Researcher: A loop tryptophan stands out in this site on the target, a [ribosomal protein bS18]-alanine N-acetyltransferase from Oceanospirillaceae.

The target sequence is: MAEARALSAADLTALCDFQTLCFDPPWSEALLRRQLQKPDGLNLGLYDGGELIAFALCSRLFDEAELLQIAVLPQRRREGLGRRLLEDMMSRLACDGCQRLLLEVRASNAAALSLYRILGMQEDGRRRGYYSSASGTEDALLMSKTFTG

The starting binder, a nanobody, is: QVQLVESGGGSVQAGGSLRLSCAASGRDFSDSSMAWFRQAPGKERENVAVIRYWGGRKYYAESVKGRFTISRDNAKNTVYLQMNSLKPEDTAVYYCAAIERIPVGGGNSHLEYYWGQGTQVTVSS

Structure prediction before any mutation:
């Protein structure tokens, strides 16, 4: 079973292409480059046959880390890749002495919420009206997992 | 236009105290993490303390634990660093930073750092 591996500048083009497939608007090339260069970043990818099929971008600040983006190629969804990637990320963070992972997610994102709850994340709060949506505004749910041992 | 303005730096003898302030304008940072960094001559900038936006959790570099305290006043859009028991190795330019999570259309976000100009702290033996 392939493990996630750390992304570097060599992965920038693949990340840019992935961004345009999965996000609107995508992160800019400049922002991705800065994220890949940050010493406190943990950026993981899964490759299959030379193709980047999933990734997660995370930034650590002392004992806490924030998940900034996670994505799986649309045609590769329902294979548990998001779960594998987050499990690997959490394991690496815990091994490095990080105490918790934080994230914010749209309240309407049922698939992501289901994944996060299965992984043991808990809702800590909410930002009302934080995201724009077709129907007006939408809350962000604040979720975290505290690592044990 | 976002601006962070540090004040309260200066010279002090070892064992003394200083209180740094960082007033932010142009954007409300009550929902953002705030941090203090420092850079001594010839060294890389290092994170000294952070106060997280949710839960109010505070973290410190090992070199300053027990001596420095970060705090914030959201009504004034201001973050503070109380520095006690100062040592000559605390001599540096101290920078305030705001770490904002910027939402984008798809429910993802990125971190944007806003920096102050820095304030000099000099601790003499």

Modeller: That is the target's Trp27, with numbering sequential along each chain rather than by an antibody scheme. The structures here are computed, so every effect on binding is a prediction, not a measurement. Each step is compared with the parent sequence, the best design so far.

Researcher: Would Y53T, in CDR2, be expected to raise or lower binding?

Modeller: Lower it, most likely. The binder's Tyr53 hydrogen-bonds to target Glu104 and lies against Arg127. Threonine keeps no stable contact, probably for lack of reach, and binder hydrogen bonds to target Asp124 and Tyr131 also disappear.

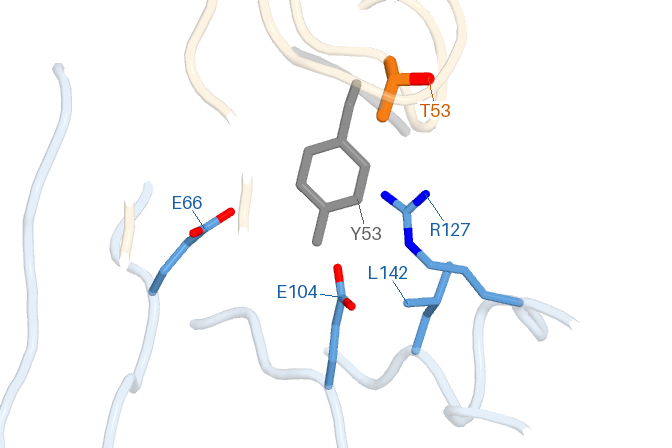
Y53T with target Glu66, Glu104, Arg127 and Leu142; close-ups show old side chains gray, new ones orange and target residues blue. Throughout, dashed lines are the polar contacts of just the one model drawn; the text goes by what most predictions agree on, which may be fewer bonds.

Researcher: What happens to binding with Y53G?

Modeller: Predicted binding drops sharply. Glycine removes the side chain that meets target Glu104 and Arg127, and may loosen the loop. No reliable bound structure emerges.

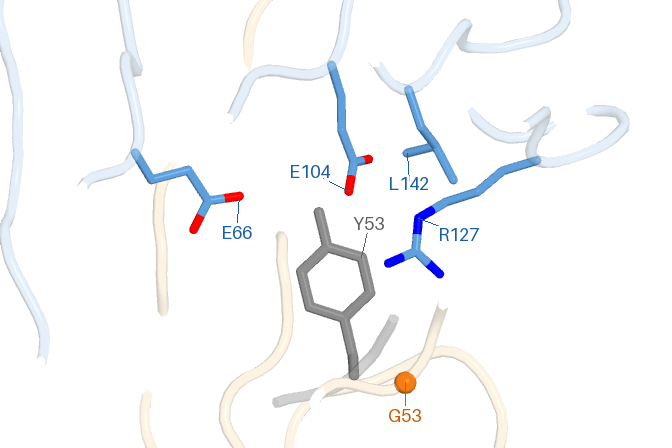
Y53G with target Glu66, Glu104, Arg127 and Leu142.

Researcher: Good or bad for binding: Y53H?

Modeller: Bad, by prediction. Histidine only grazes target Glu104, Arg127 and Leu142, suggesting that a small ring cannot fill tyrosine's place.

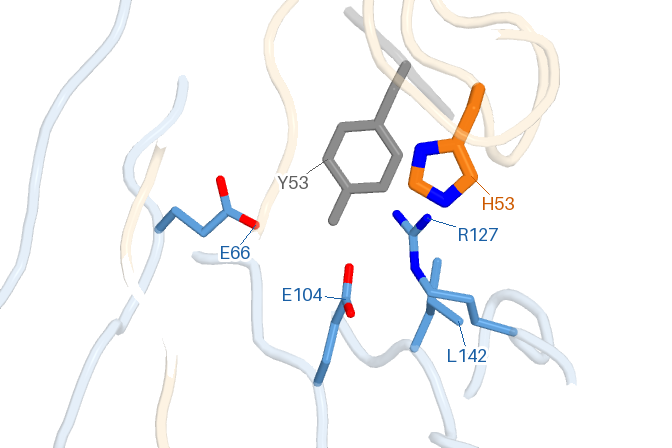
Y53H with target Glu66, Glu104, Arg127 and Leu142.

Researcher: Is the version with Y53N, Y59E and N108I a better binder?

Modeller: No, it is predicted to be much poorer, with no dependable placement. In CDR2, binder Tyr59 normally rests along target Phe62, Asp63 and Glu64, hydrogen-bonding to Glu64 and Arg100. Glutamate could be repelled by those acids. But Tyr53 also goes, as does CDR3's Asn108 beside target Phe23 and Gln69, so the blame cannot be assigned.

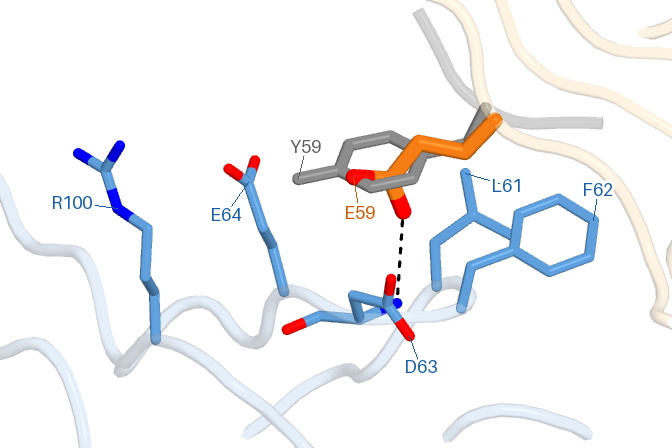
Y59E with target Phe62, Asp63, Glu64 and Arg100.

Researcher: Do D31W, Y53H and N108Q make it bind better?

Modeller: No, it is expected to bind worse. In CDR1, tryptophan trades Asp31's backbone hydrogen bond to target Arg127 for packing against Arg127 and Leu142. Binder Gln108 stays against target Phe23 and Gln69, adding a hydrogen bond to the latter. His53 again makes only faint contact, and the other replacements do not rescue it.

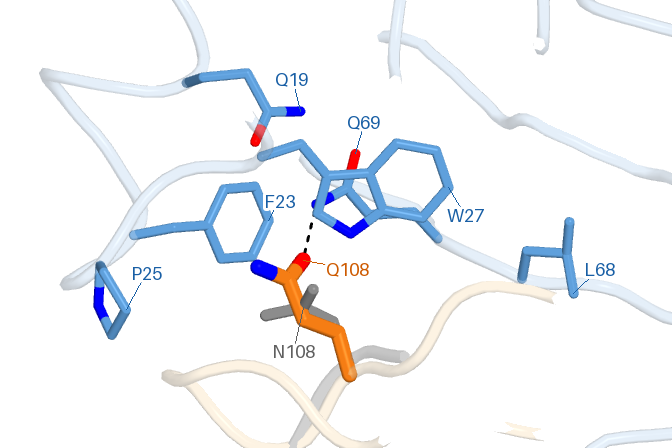
N108Q with target Phe23, Trp27 and Gln69.

Researcher: Do R57H, P103L and L111M strengthen the binder's hold?

Modeller: No, modelled binding gets far weaker, and the arrangement becomes uncertain. In the parent sequence, CDR2's Arg57 forms a salt bridge with target Glu64, despite the like charge of target Arg100 nearby. In CDR3, Pro103 sits against target Tyr130 and Tyr131, and Leu111 against Leu68. Any of these replacements could be responsible.

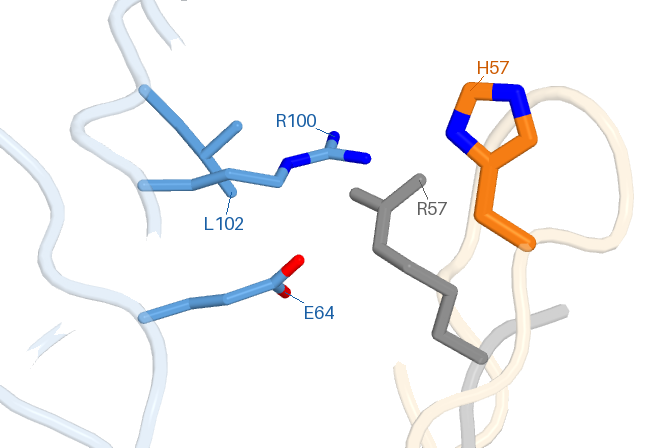
R57H with target Glu64, Arg100 and Leu102.

Researcher: Would D31Y, R52Q and S109F raise or lower binding?

Modeller: Lower it, the predictions say. CDR2's Arg52 forms salt bridges with target Glu64 and Glu66, whereas neutral glutamine reaches only Glu64, with a hydrogen bond. Binder Tyr31 keeps the backbone bond to target Arg127, and CDR3's Phe109 meets target Leu68 and Glu104, where serine made little contact. Lost charge pairing is a plausible cause, though not isolated.

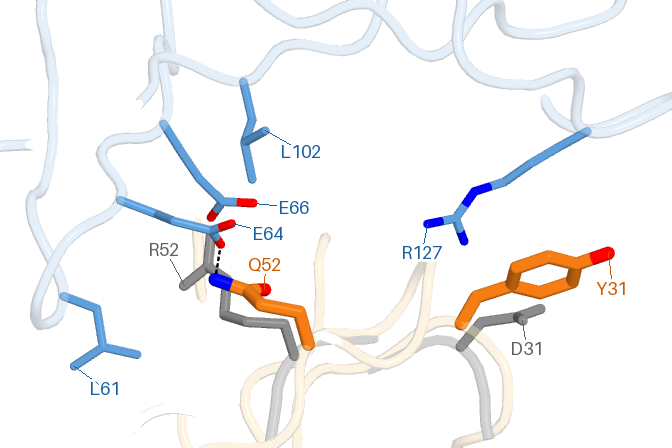
R52Q and D31Y with target Glu64, Glu66 and Arg127.

Researcher: What happens with I99M, in CDR3?

Modeller: Predicted binding decreases. Methionine settles against target Leu61, which isoleucine only brushes. However, binder Arg52 loses its packing against target Glu66, and binder Trp54 its hydrogen bond to target Asp124. The new contact may come at CDR2's expense.

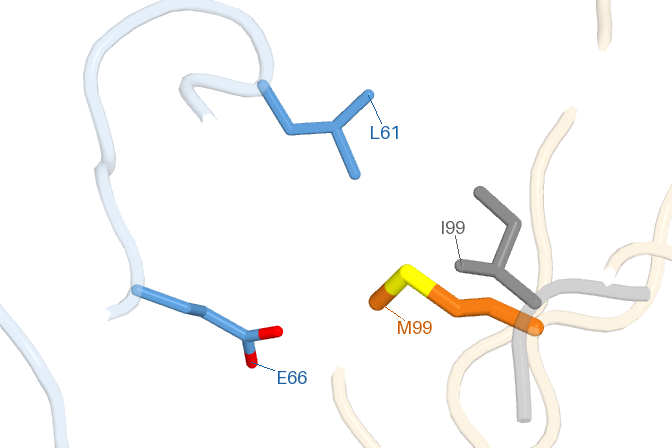
I99M with target Leu61 and Glu66.

Researcher: Good or bad: G106R, in CDR3?

Modeller: Neither, as modelled. Glycine hardly meets the target, while arginine makes a backbone-to-backbone hydrogen bond with target Asp24. Binder Gly107 loses its bond to target Tyr131, so gains and losses may cancel. The parent sequence stays.

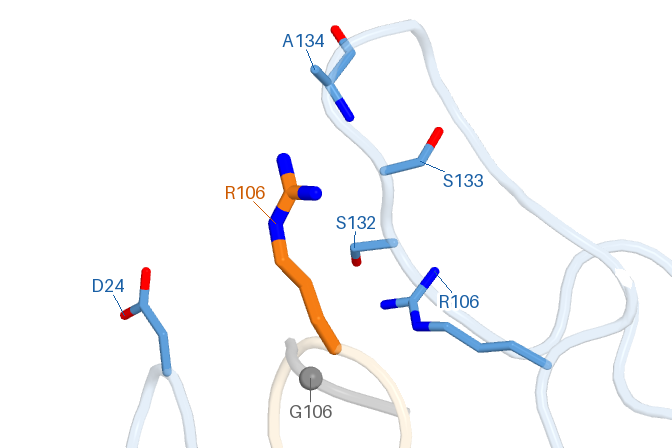
G106R with target Asp24 and Arg106.

Researcher: Is the V104M version a better binder?

Modeller: Yes, it is predicted to be better. Valine at this CDR3 position has no lasting contact, whereas methionine lies against target Trp27. A longer, flexible nonpolar side chain probably suits that broad ring. V104M joins the parent sequence.

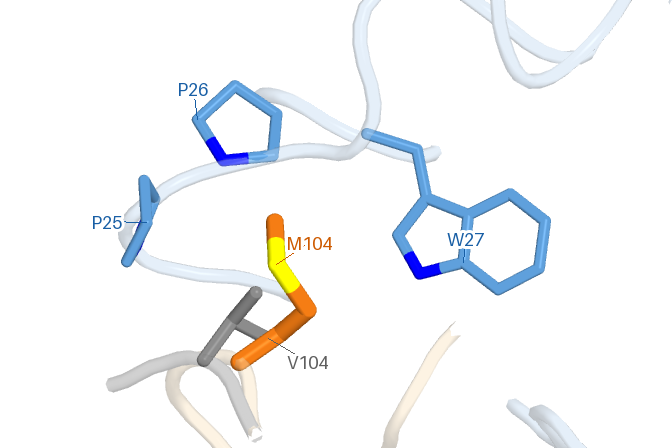
V104M with target Pro25, Pro26 and Trp27.

Researcher: Does E100Q, in CDR3, make it bind better?

Modeller: No, predicted binding is worse. Neither side chain touches the target consistently, so the contacts do not explain this.

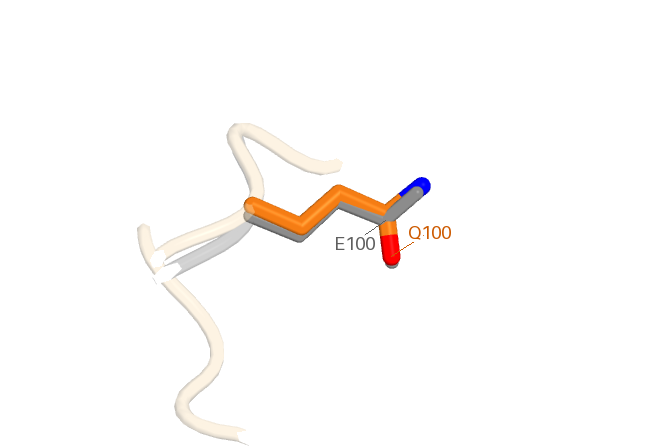
E100Q, with no target residue close enough to draw.

Researcher: Do Y53G, R57L and Y59F strengthen the hold?

Modeller: No, computed binding is far weaker, with no trustworthy bound structure. Leucine cannot make binder Arg57's salt bridge to target Glu64, and phenylalanine lacks Tyr59's hydrogen-bonding hydroxyl. Yet Y53G alone is already very damaging, so this says little about the other two.

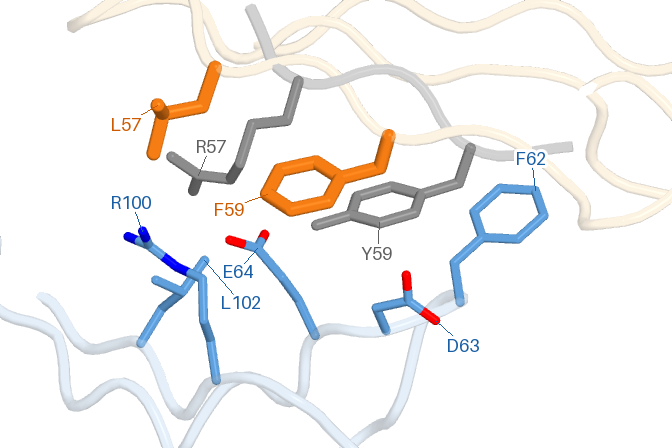
Y59F and R57L with target Phe62, Asp63, Glu64 and Arg100.

Researcher: Would N108S raise or lower binding?

Modeller: Raise it, most likely. In the current parent sequence, Asn108 touches target Phe23 and Gln69 and hydrogen-bonds to Trp27 and Gln69. Serine keeps just the Trp27 bond and the packing against Gln69. A smaller polar side chain may seat the loop more comfortably, though the contacts alone do not show why. N108S is carried forward.

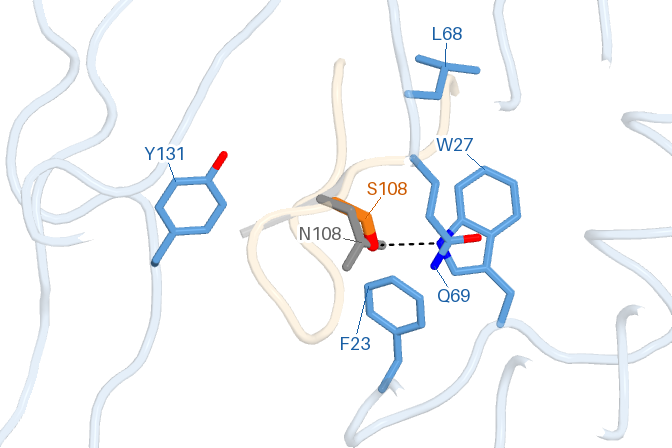
N108S with target Phe23, Trp27 and Gln69.

Researcher: What happens with R101W, P103R and S109L, all in CDR3?

Modeller: Predicted binding falls steeply, and no convincing complex forms. In the parent sequence, Arg101 pairs with target Glu66 and Glu104, Pro103 rests against target Tyr130 and Tyr131, and Ser109 hydrogen-bonds to target Tyr130 and the Leu68 backbone. The replacements remove that arginine's charge, proline's rigidity and serine's hydroxyl together, so their effects cannot be separated.

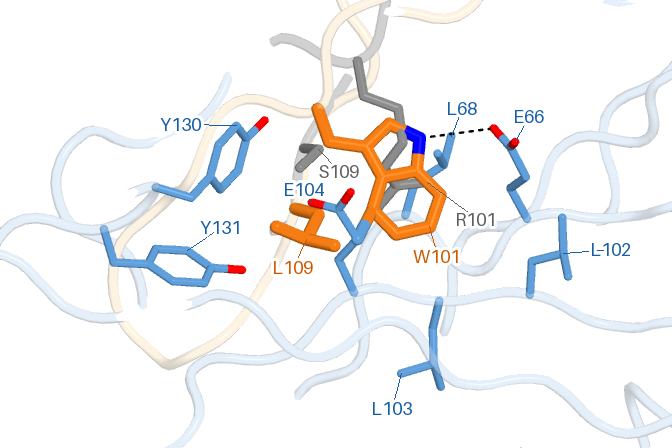
R101W and S109L with target Glu66, Leu68, Glu104 and Tyr130.

Researcher: Good or bad: Y53W, W54F and H110Y?

Modeller: Good, by prediction. Binder Trp53 gives up tyrosine's hydrogen bond to target Glu104 but covers Arg127 and Leu142. At binder position 54, phenylalanine keeps target Leu142 and meets Asp124 and Gly125 instead of Leu102 and Met143. CDR3's Tyr110 lies against target Trp27 and Leu31, as histidine did. No one replacement can take the credit, but with the earlier steps this suggests that a large ring at 53 matters more than the hydroxyl. All three enter the parent sequence.

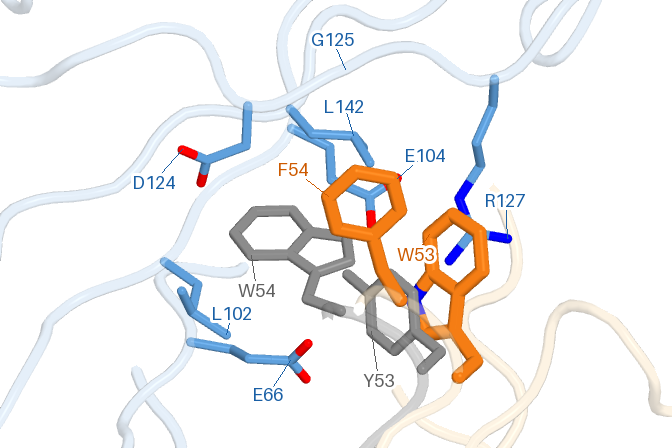
W54F and Y53W with target Asp124, Gly125, Arg127 and Leu142.

Researcher: Is the P103V version a better binder?

Modeller: No, it is expected to be poorer. Valine still touches target Tyr130 and Tyr131, but binder Arg52 loses its salt bridge to target Glu66, and binder Arg101 and Ser109 lose hydrogen bonds to target Leu67 and Tyr130, respectively. Proline's rigid ring probably helps hold the loop in shape.

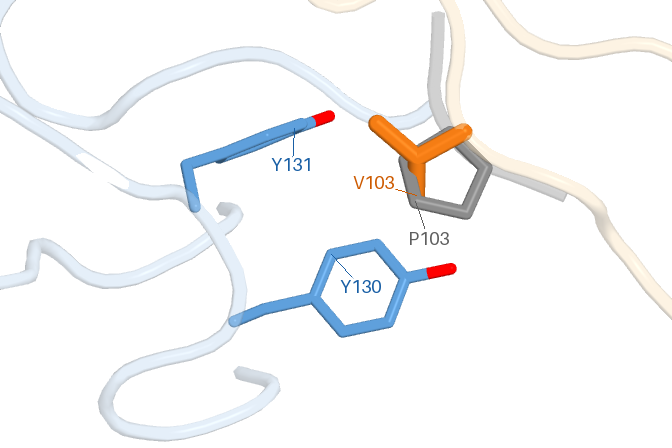
P103V with target Tyr130 and Tyr131.

Researcher: Do R101I, G105A and S108F make it bind better?

Modeller: No, predicted binding is far worse. Isoleucine stays beside target Glu104 and Tyr130 but loses arginine's salt bridges to Glu66 and Glu104 and its bond to the Leu67 backbone. Binder Ala105 touches target Asp24 but lacks glycine's backbone bond to Pro25. Binder Phe108 meets target Phe23, Gln69 and Ile70 but gives up the Trp27 hydrogen bond. Nonpolar contact seems a poor substitute for this polar network, although no single replacement is isolated.

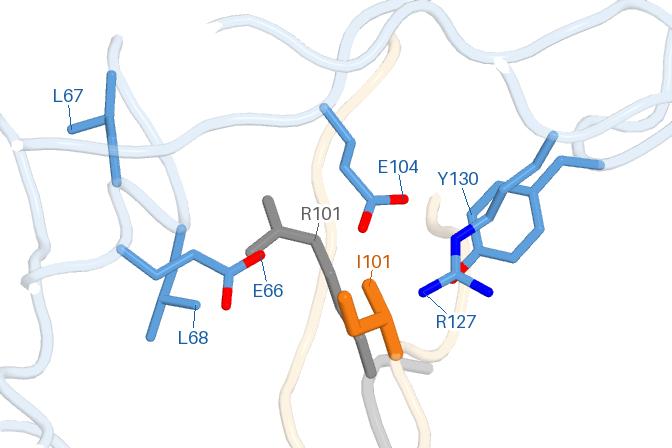
R101I with target Glu66, Leu67, Glu104 and Tyr130.

Researcher: Which design is best overall?

Modeller: The one carrying Y53W, W54F, V104M, N108S and H110Y. It is predicted to bind far better than the start, with a confidently modelled interface.

Its sequence is: QVQLVESGGGSVQAGGSLRLSCAASGRDFSDSSMAWFRQAPGKERENVAVIRWFGGRKYYAESVKGRFTISRDNAKNTVYLQMNSLKPEDTAVYYCAAIERIPMGGGSSYLEYYWGQGTQVTVSS

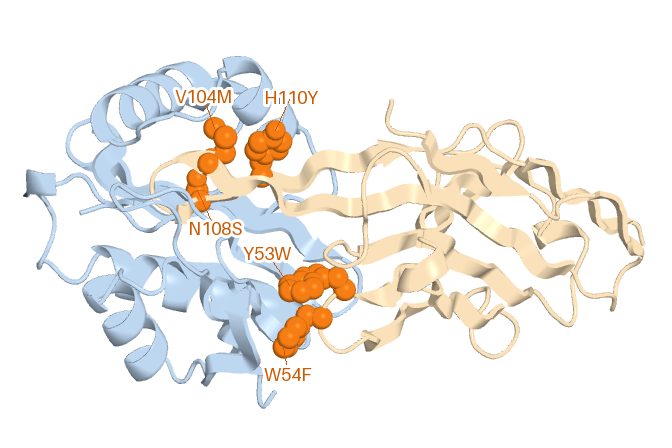
The final complex, with the target pale blue, the binder pale orange and side chains that differ from the start as orange spheres.

Researcher: What does this target want from a binder?

Modeller: The predictions favor positive charge facing the target's Glu64, Glu66 and Glu104, supplied by binder Arg52, Arg57 and Arg101, with Tyr59 hydrogen-bonding alongside. That evidence comes from contacts and combined replacements. They also favor a large aromatic at binder position 53 against target Arg127, with another ring at 54 beside target Leu142.

Around target Trp27, they favor a long nonpolar side chain at binder 104, a small polar one at 108 and a ring at 110. Binder Pro103 suits target Tyr130 and Tyr131.

They argue against shrinking binder residue 53, neutralizing those arginines, or replacing Pro103, Ile99 or Glu100 in the ways tried. Extra contact is not enough on its own, especially where the polar network gives way.